Interviewer: The target is a carrier domain-containing protein from Alteromonadaceae: MEYNQQLKNVLSEILNIDTSNFMHSTKLLGELSELDSMSIVLLLIEIEKRFSLEIDIADLEAKHFETFGNLASFIKNPLTV

The starting antibody Fv, numbered sequentially along each chain, is: VH: QVQLQESGPGLVAPSQSLSITCTVSGFSLTTSFVNWVRQPPGKGLEWLGMITSGGSTLYNSALKSRLSISKDNSKSQVFLKMNSLHTDDTARYYCARYDGNKIDYWGQGTTVTVSS VL: DIVLTQSPASLSASVGETVTITCRASGNTMDFIAWYQQKQGKSPQLLVYYANKLADGVPSRFSGSGSGTQYSLKINSLQPDDFGSYYCQHQLFTSTFGGGTKLEIK

Modelled complex:
């Protein structure tokens, strides 16, 4: 709840969309037109800030952005932890 | 129509600081990012950093300790500062708009020569 | 940081030929790869973004392809105006450019 709800809030704020109905299976990259390279930069900056993470770009893969569930799992268990 | 224009000092001595202003028109600094890129004479392009629409900054890791990017949204200006100049910092310096998935508009660039 | 290795460093070709320039990344780019043309003394101009999207006003004889860590720019039916340097670029958190390819027309 805490991580998933925070992530929904960040996505909603950065992308200016309603994320209240996002589920683990909700598709993101390639399906959500608001998610482009510019918005990914803004999103990752906000994720680092709100979740107190340091994201190594070498650990990022397209699969992390395929679904809301994948992104949520990445935030909970970043490879750099 | 989107335009960016760099204005810099031309000639600067080693160990001094470089300040370049990028003045933009035809778009808002609150909705687009601006990148800084340089090109030494006869060499390739080197990304220096960028400032986001929200004012966050990201820098080339090799240069981060010497770089500072800032902006004034109301004046439509982006600023690049580089400290502790060497002769290797001689280059043409560009600002460019980053919007969506692309860097689509570039300034004409301004040449900075670092020489004693 | 992602390193982009661009090849070849220089290339000579005749008008009407098809040429391909490659860009290899040291890690997954998520297809955030762009290609630029730079004519001598001019600013870079965007040709392709997001690996395969053609920028506005760019002739369709230019095309980008690739995924993961391997990307290519293809120029069909080379014209005299295509002379210059070509750069690939990856942009996500930070950015890097390839070392460039100088294209000379015979």
């Amino acid at each position: 709840m805490e991580y998933n709800q925070q992530l929904k809030n960040v996505l909603s704020e950065i992308l200016n969309i309603d994320t209240s109905n996002f589920m683990h299976s909700t598709k993101l990259l390639g399906e959500l037109s608001e998610l482009d390279s510019m918005s990914i930069v803004l999103l990752l900056i906000e994720i680092e800030k709100r979740f107190s993470l340091e994201i190594d770009i070498a650990d990022l893969e397209a699969k992390h952005f395929e679904t809301f569930g994948n992104l949520a799992s990445f935030i909970k268990n970043p490879l750099t932890v | 129509q989107v335009q960016l224009q760099e204005s810099g000092p031309g000639l600067v001595a080693p160990s001094q600081s470089l300040s370049i202003t990028c003045t933009v028109s035809g778009f808002s600094l609150t909705t687009s990012f601006v990148n800084w890129v340089r090109q030494p004479p006869g060499k390739g392009l080197e990304w220096l950093g960028m400032i986001t629409s929200g004012g966050s900054t990201l820098y080339n890791s090799a240069l981060k300790s010497r770089l500072s990017i800032s902006k004034d949204n109301s004046k439509s200006q982006v600023f690049l500062k580089m400290n502790s100049l060497h002769t290797d910092d001689t280059a043409r310096y560009y600002c460019a708009r980053y919007d969506g998935n692309k860097i689509d508009y570039w300034g004409q660039g301004t040449t900075v020569t670092v020489s004693s | 940081d992602i390193v982009l290795t661009q090849s070849p460093a220089s290339l000579s070709a005749s008008v009407g030929e098809t040429v391909t320039i490659t860009c290899r990344a040291s890690g997954n780019t998520m297809d955030f790869i762009a290609w630029y043309q730079q004519k001598q003394g001019k600013s870079p101009q965007l040709l392709v973004y997001y690996a395969n999207k053609l920028a506005d006003g760019v002739p369709s004889r230019f095309s980008g392809s690739g995924s993961g860590t391997q990307y290519s720019l293809k120029i069909n039916s080379l014209q005299p105006d295509d002379f210059g340097s070509y750069y690939c670029q990856h942009q996500l958190f930070t950015s890097t450019f390839g070392g460039g390819t100088k294209l000379e027309i015979k």

Designer: All structures and binding effects here are predicted from computer models, not measured.

Interviewer: Round one changes heavy-chain S to T at position 53, where serine grazes target L42. What happens?

Designer: The change is predicted to be harmless. Threonine brushes target M38 and L42, probably too lightly to matter, and the parent sequence stays.

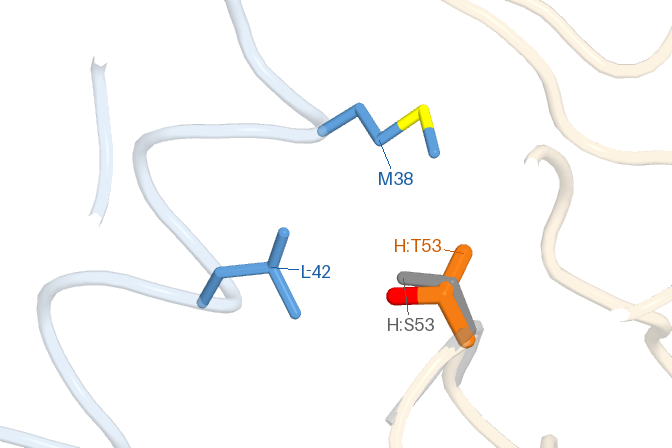
Heavy-chain S to T at position 53 near target M38 and L42, with the old side chain gray, the new one orange and target residues blue. Each close-up shows one of several predicted models, with close polar atoms joined by dashes; the description keeps to bonds found in a majority of the models.

Interviewer: What about light-chain N to L at position 28? The asparagine skims target L60, E61 and A62.

Designer: The modelled interface holds level, so the parent sequence stands. Leucine finds no lasting contact, suggesting that the original ones contribute little.

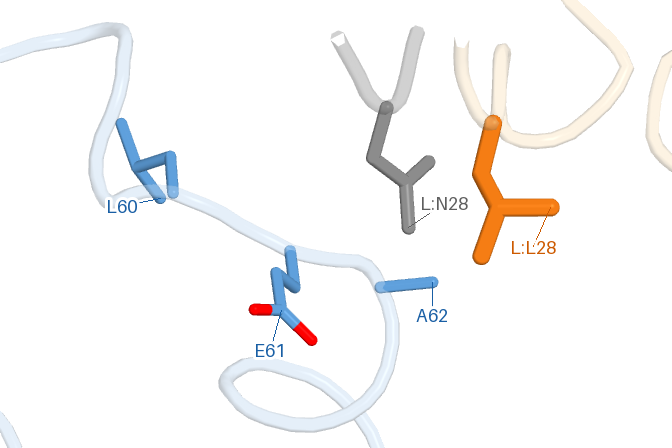
Light-chain N to L at position 28, with target L60, E61 and A62.

Interviewer: Round three has two light-chain changes, Q to N at position 91 and F to G at position 93. Q91 grazes target S37, while F93 rests against target L44, I45 and I57.

Designer: This is a better predicted binder and becomes the parent sequence. N91 still grazes S37, and G93 only brushes target V41 and I57. Removing a bulky ring may let CDR-L3 settle more comfortably, but neither change can be credited alone.

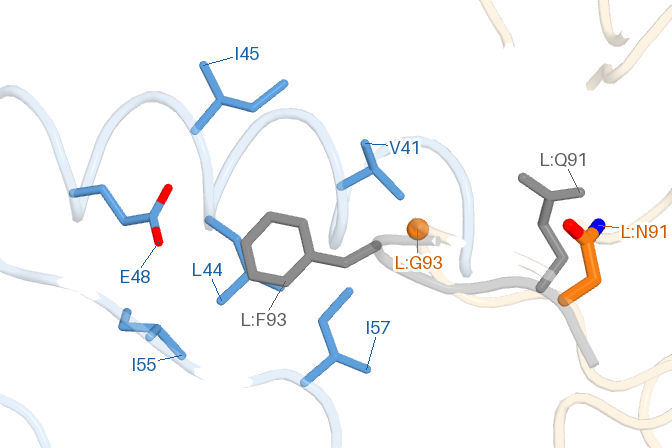
Light-chain Q to N at position 91 and F to G at position 93, with target V41, L44, I45, E48, I55 and I57.

Interviewer: Next come heavy-chain G to N at position 100 and light-chain L to V at position 92. The glycine backbone hydrogen-bonds to target S37 and M38, and the leucine lies against target S37, I40 and I57.

Designer: The modelled interface deteriorates, and both are dropped. N100 loses those hydrogen bonds and only skims M38, while the shorter V92 no longer reaches I57. Either loss could be responsible.

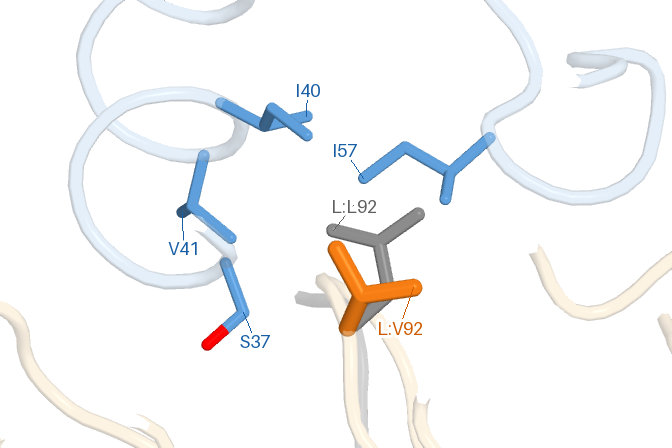
Light-chain L to V at position 92, with target S37, I40, V41 and I57.

Interviewer: And heavy-chain N to D at position 101? The asparagine sits against target D36 and hydrogen-bonds to the backbone of target S37.

Designer: Predicted binding is about the same, so asparagine stays. Aspartate keeps both contacts, which may make its negative charge tolerable beside D36.

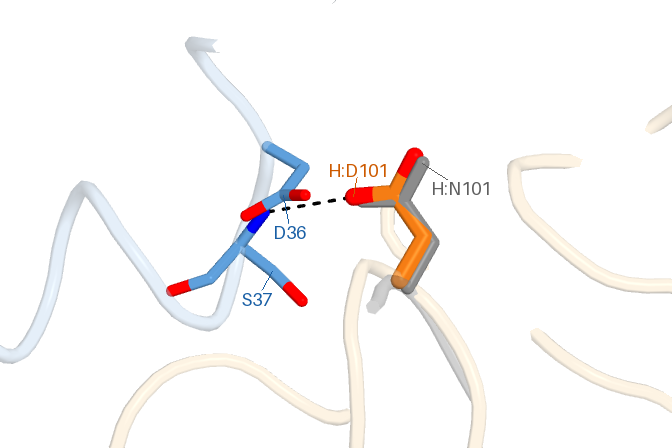
Heavy-chain N to D at position 101, with target D36 and S37.

Interviewer: Round six changes heavy-chain G to S at position 100, where the backbone bonds to target S37 and M38.

Designer: That is predicted to weaken binding and is discarded. Serine merely brushes target D36, S37 and M38. As with asparagine, the backbone bonds vanish, although heavy-chain N101 gains a bond to S37. Adding a side chain probably disturbs how this stretch of CDR-H3 sits.

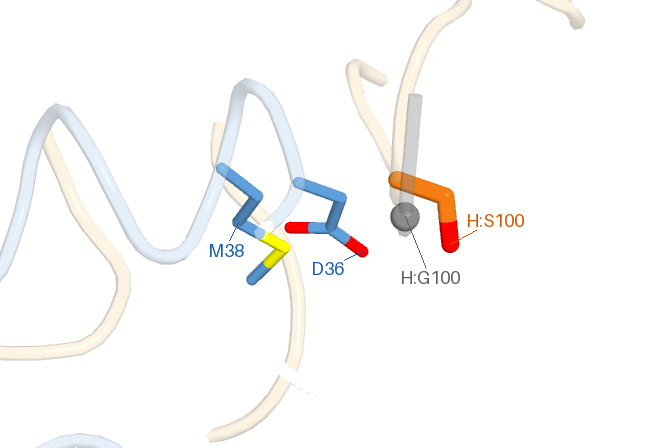
Heavy-chain G to S at position 100, with target D36 and M38.

Interviewer: How does heavy-chain Y to Q at position 98 fare? The tyrosine hydrogen-bonds to target S37 and presses against it and M38.

Designer: The modelled interface improves, giving a new parent sequence. Glutamine only grazes those residues, heavy-chain G100 loses its hydrogen bonds, and heavy-chain M50 leaves target V41. Meanwhile, light-chain N91 gains a backbone hydrogen bond to S37. The target may be settling differently, but the contacts don't fully explain the gain. Those G100 bonds appear dispensable here.

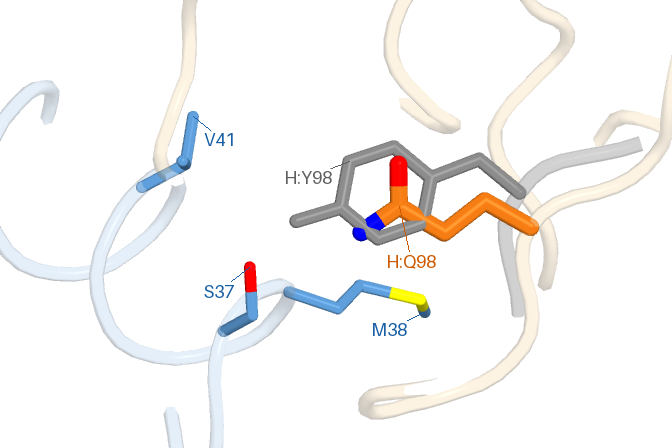
Heavy-chain Y to Q at position 98, with target S37, M38 and V41.

Interviewer: Then there is heavy-chain T to V at position 31, which lightly touches target M38.

Designer: It is predicted to be neutral and isn't adopted. Valine makes the same faint contact, so exchanging a hydroxyl for a methyl seems unimportant here.

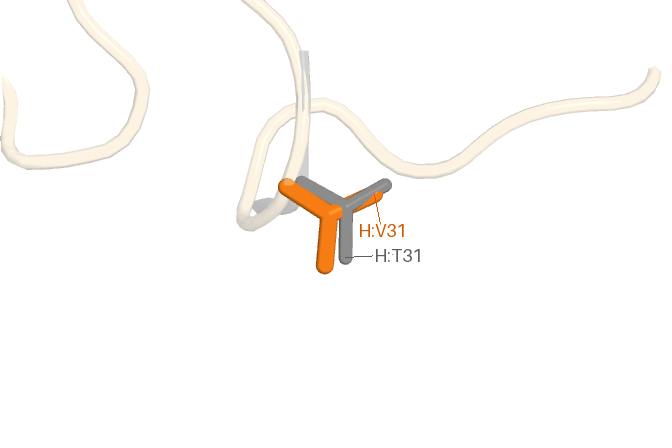
Heavy-chain T to V at position 31, with no target residue near enough to draw.

Interviewer: Round nine tries heavy-chain N to D at position 101 on the current parent sequence. Asparagine still meets target D36 and the S37 backbone.

Designer: Again the modelled interface is about level, and asparagine remains. Aspartate preserves the packing and hydrogen bond, so shape may matter more than charge at this position.

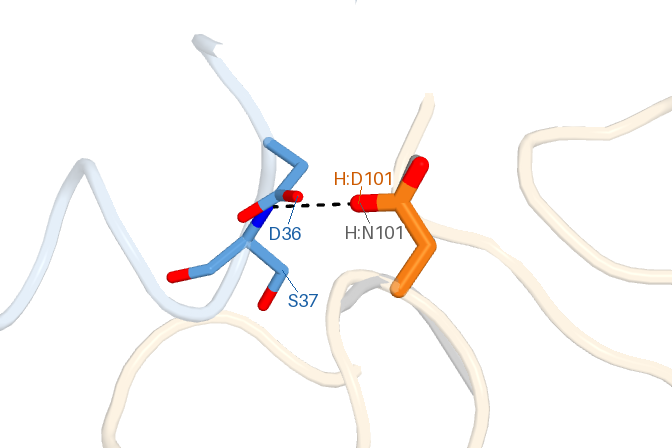
Heavy-chain N to D at position 101, with target D36 and S37.

Interviewer: What about heavy-chain L to F at position 58, in CDR-H2? Leucine just reaches target I57.

Designer: The change is predicted to be helpful and joins the parent sequence. Phenylalanine lies against target V41 and I45, and light-chain L92 gains packing against target S37. The broad nonpolar ring likely covers a greasy helix face that leucine leaves open.

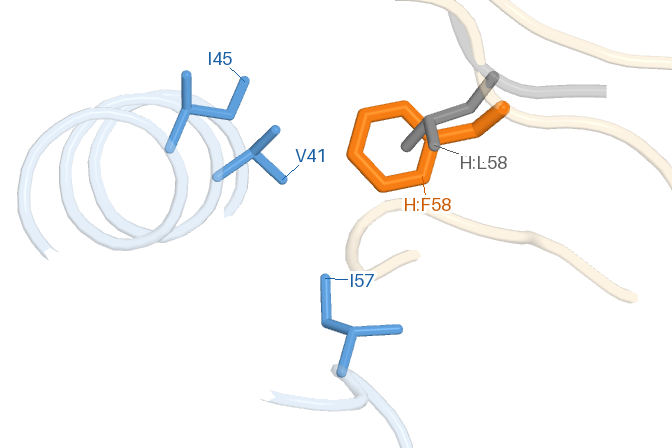
Heavy-chain L to F at position 58, with target V41, I45 and I57.

Interviewer: In the same loop, heavy-chain T goes to W at position 52. Threonine skims target V41 and I45.

Designer: That is a far poorer predicted binder, so threonine stays. Tryptophan presses on target V41, L42 and I45, but heavy-chain F33 loses its contact with V41. The large ring may crowd a patch that is already well covered.

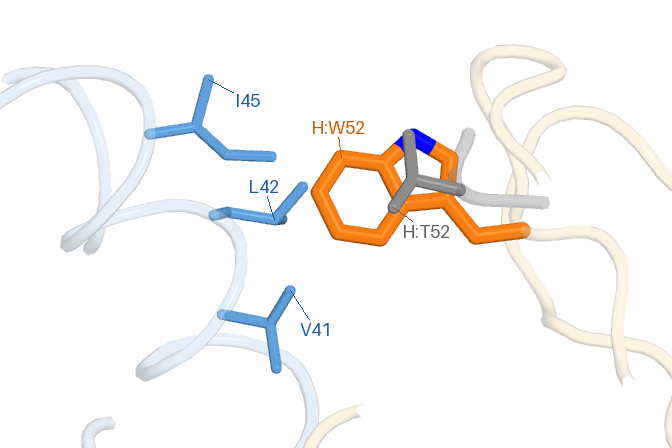
Heavy-chain T to W at position 52, with target V41, L42 and I45.

Interviewer: Round twelve changes light-chain Y to E at position 50. Tyrosine brushes target L29 and G30.

Designer: It is predicted to be harmful and is set aside. Glutamate makes no stable contact. Losing the ring's cover, or adding negative charge near an acidic target loop, could explain that.

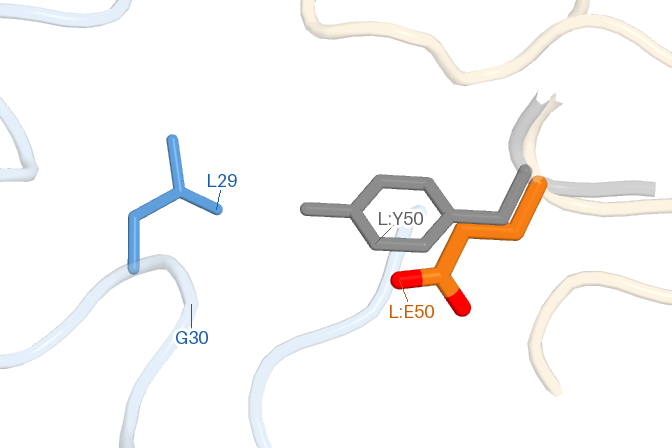
Light-chain Y to E at position 50, with target L29 and G30.

Interviewer: And light-chain Y to W at position 50, replacing that same light contact with target L29 and G30?

Designer: Predicted binding hardly moves, and tyrosine is retained. Tryptophan rests against target D36, so either aromatic ring seems acceptable here.

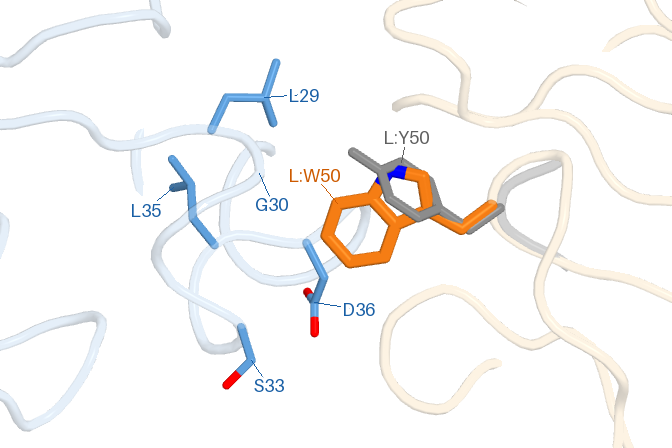
Light-chain Y to W at position 50, with target L29, G30, S33, L35 and D36.

Interviewer: Next is light-chain G to D at position 93, where glycine grazes target V41 and I57.

Designer: The modelled interface deteriorates sharply, so glycine stays. Aspartate lies against I57, light-chain L92 loses that contact, and light-chain N91 loses its bond to target S37, though heavy-chain N101 gains one. A charged side chain on a nonpolar surface probably dislodges the loop.

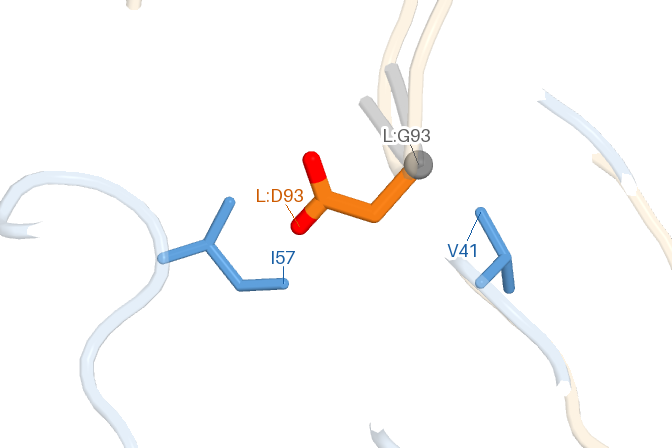
Light-chain G to D at position 93, with target V41 and I57.

Interviewer: Round fifteen pairs heavy-chain F to R at position 33 with light-chain G to S at position 93. F33 covers target M38, V41 and L42, while G93 brushes target V41 and I57.

Designer: Together they are predicted to weaken binding greatly, and neither is kept. No reliable bound arrangement emerges, so new contacts can't be described. Arginine may suit that greasy patch poorly, and serine may disturb CDR-L3, but their effects can't be separated.

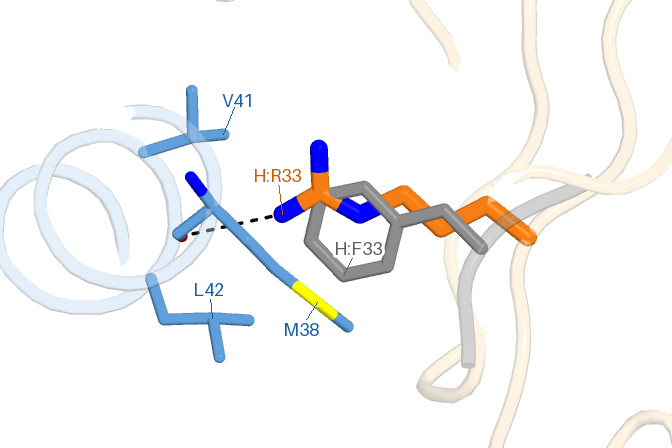
Heavy-chain F to R at position 33, with target M38, V41 and L42.

Interviewer: Which design comes out best overall?

Designer: The parent sequence from round ten, a far better predicted binder than the start, with a confidently modelled interface. It carries light-chain N91 and G93 and heavy-chain Q98 and F58.

Its sequence is: VH: QVQLQESGPGLVAPSQSLSITCTVSGFSLTTSFVNWVRQPPGKGLEWLGMITSGGSTFYNSALKSRLSISKDNSKSQVFLKMNSLHTDDTARYYCARQDGNKIDYWGQGTTVTVSS VL: DIVLTQSPASLSASVGETVTITCRASGNTMDFIAWYQQKQGKSPQLLVYYANKLADGVPSRFSGSGSGTQYSLKINSLQPDDFGSYYCQHNLGTSTFGGGTKLEIK

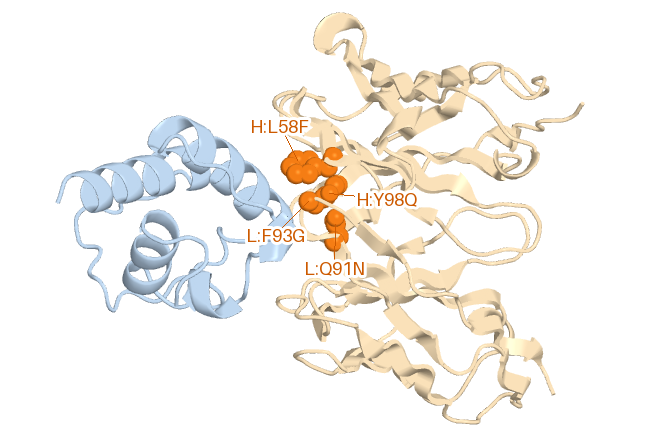
The whole final complex, with the target pale blue, the binder pale orange and side chains that differ from the start as orange spheres.

Interviewer: So what does this target want from a binder?

Designer: The predictions favor nonpolar cover for its helical surface. Heavy-chain F33 and F58 put aromatic rings over target M38, V41, L42 and I45. Light-chain F32 and L92 cover target I40, with L92 reaching I57, and light-chain M30 spans target L60, E61, A62 and F65. Around target S37 they favor compact polar residues: heavy-chain N101 and light-chain N91 form hydrogen bonds, and glutamine beats tyrosine at heavy-chain 98.

They also favor glycine at heavy-chain 100 and light-chain 93, and an aromatic ring at light-chain 50. They argue against tryptophan's bulk at heavy-chain 52, acidic side chains at light-chain 50 and 93, and, less certainly, arginine at heavy-chain 33.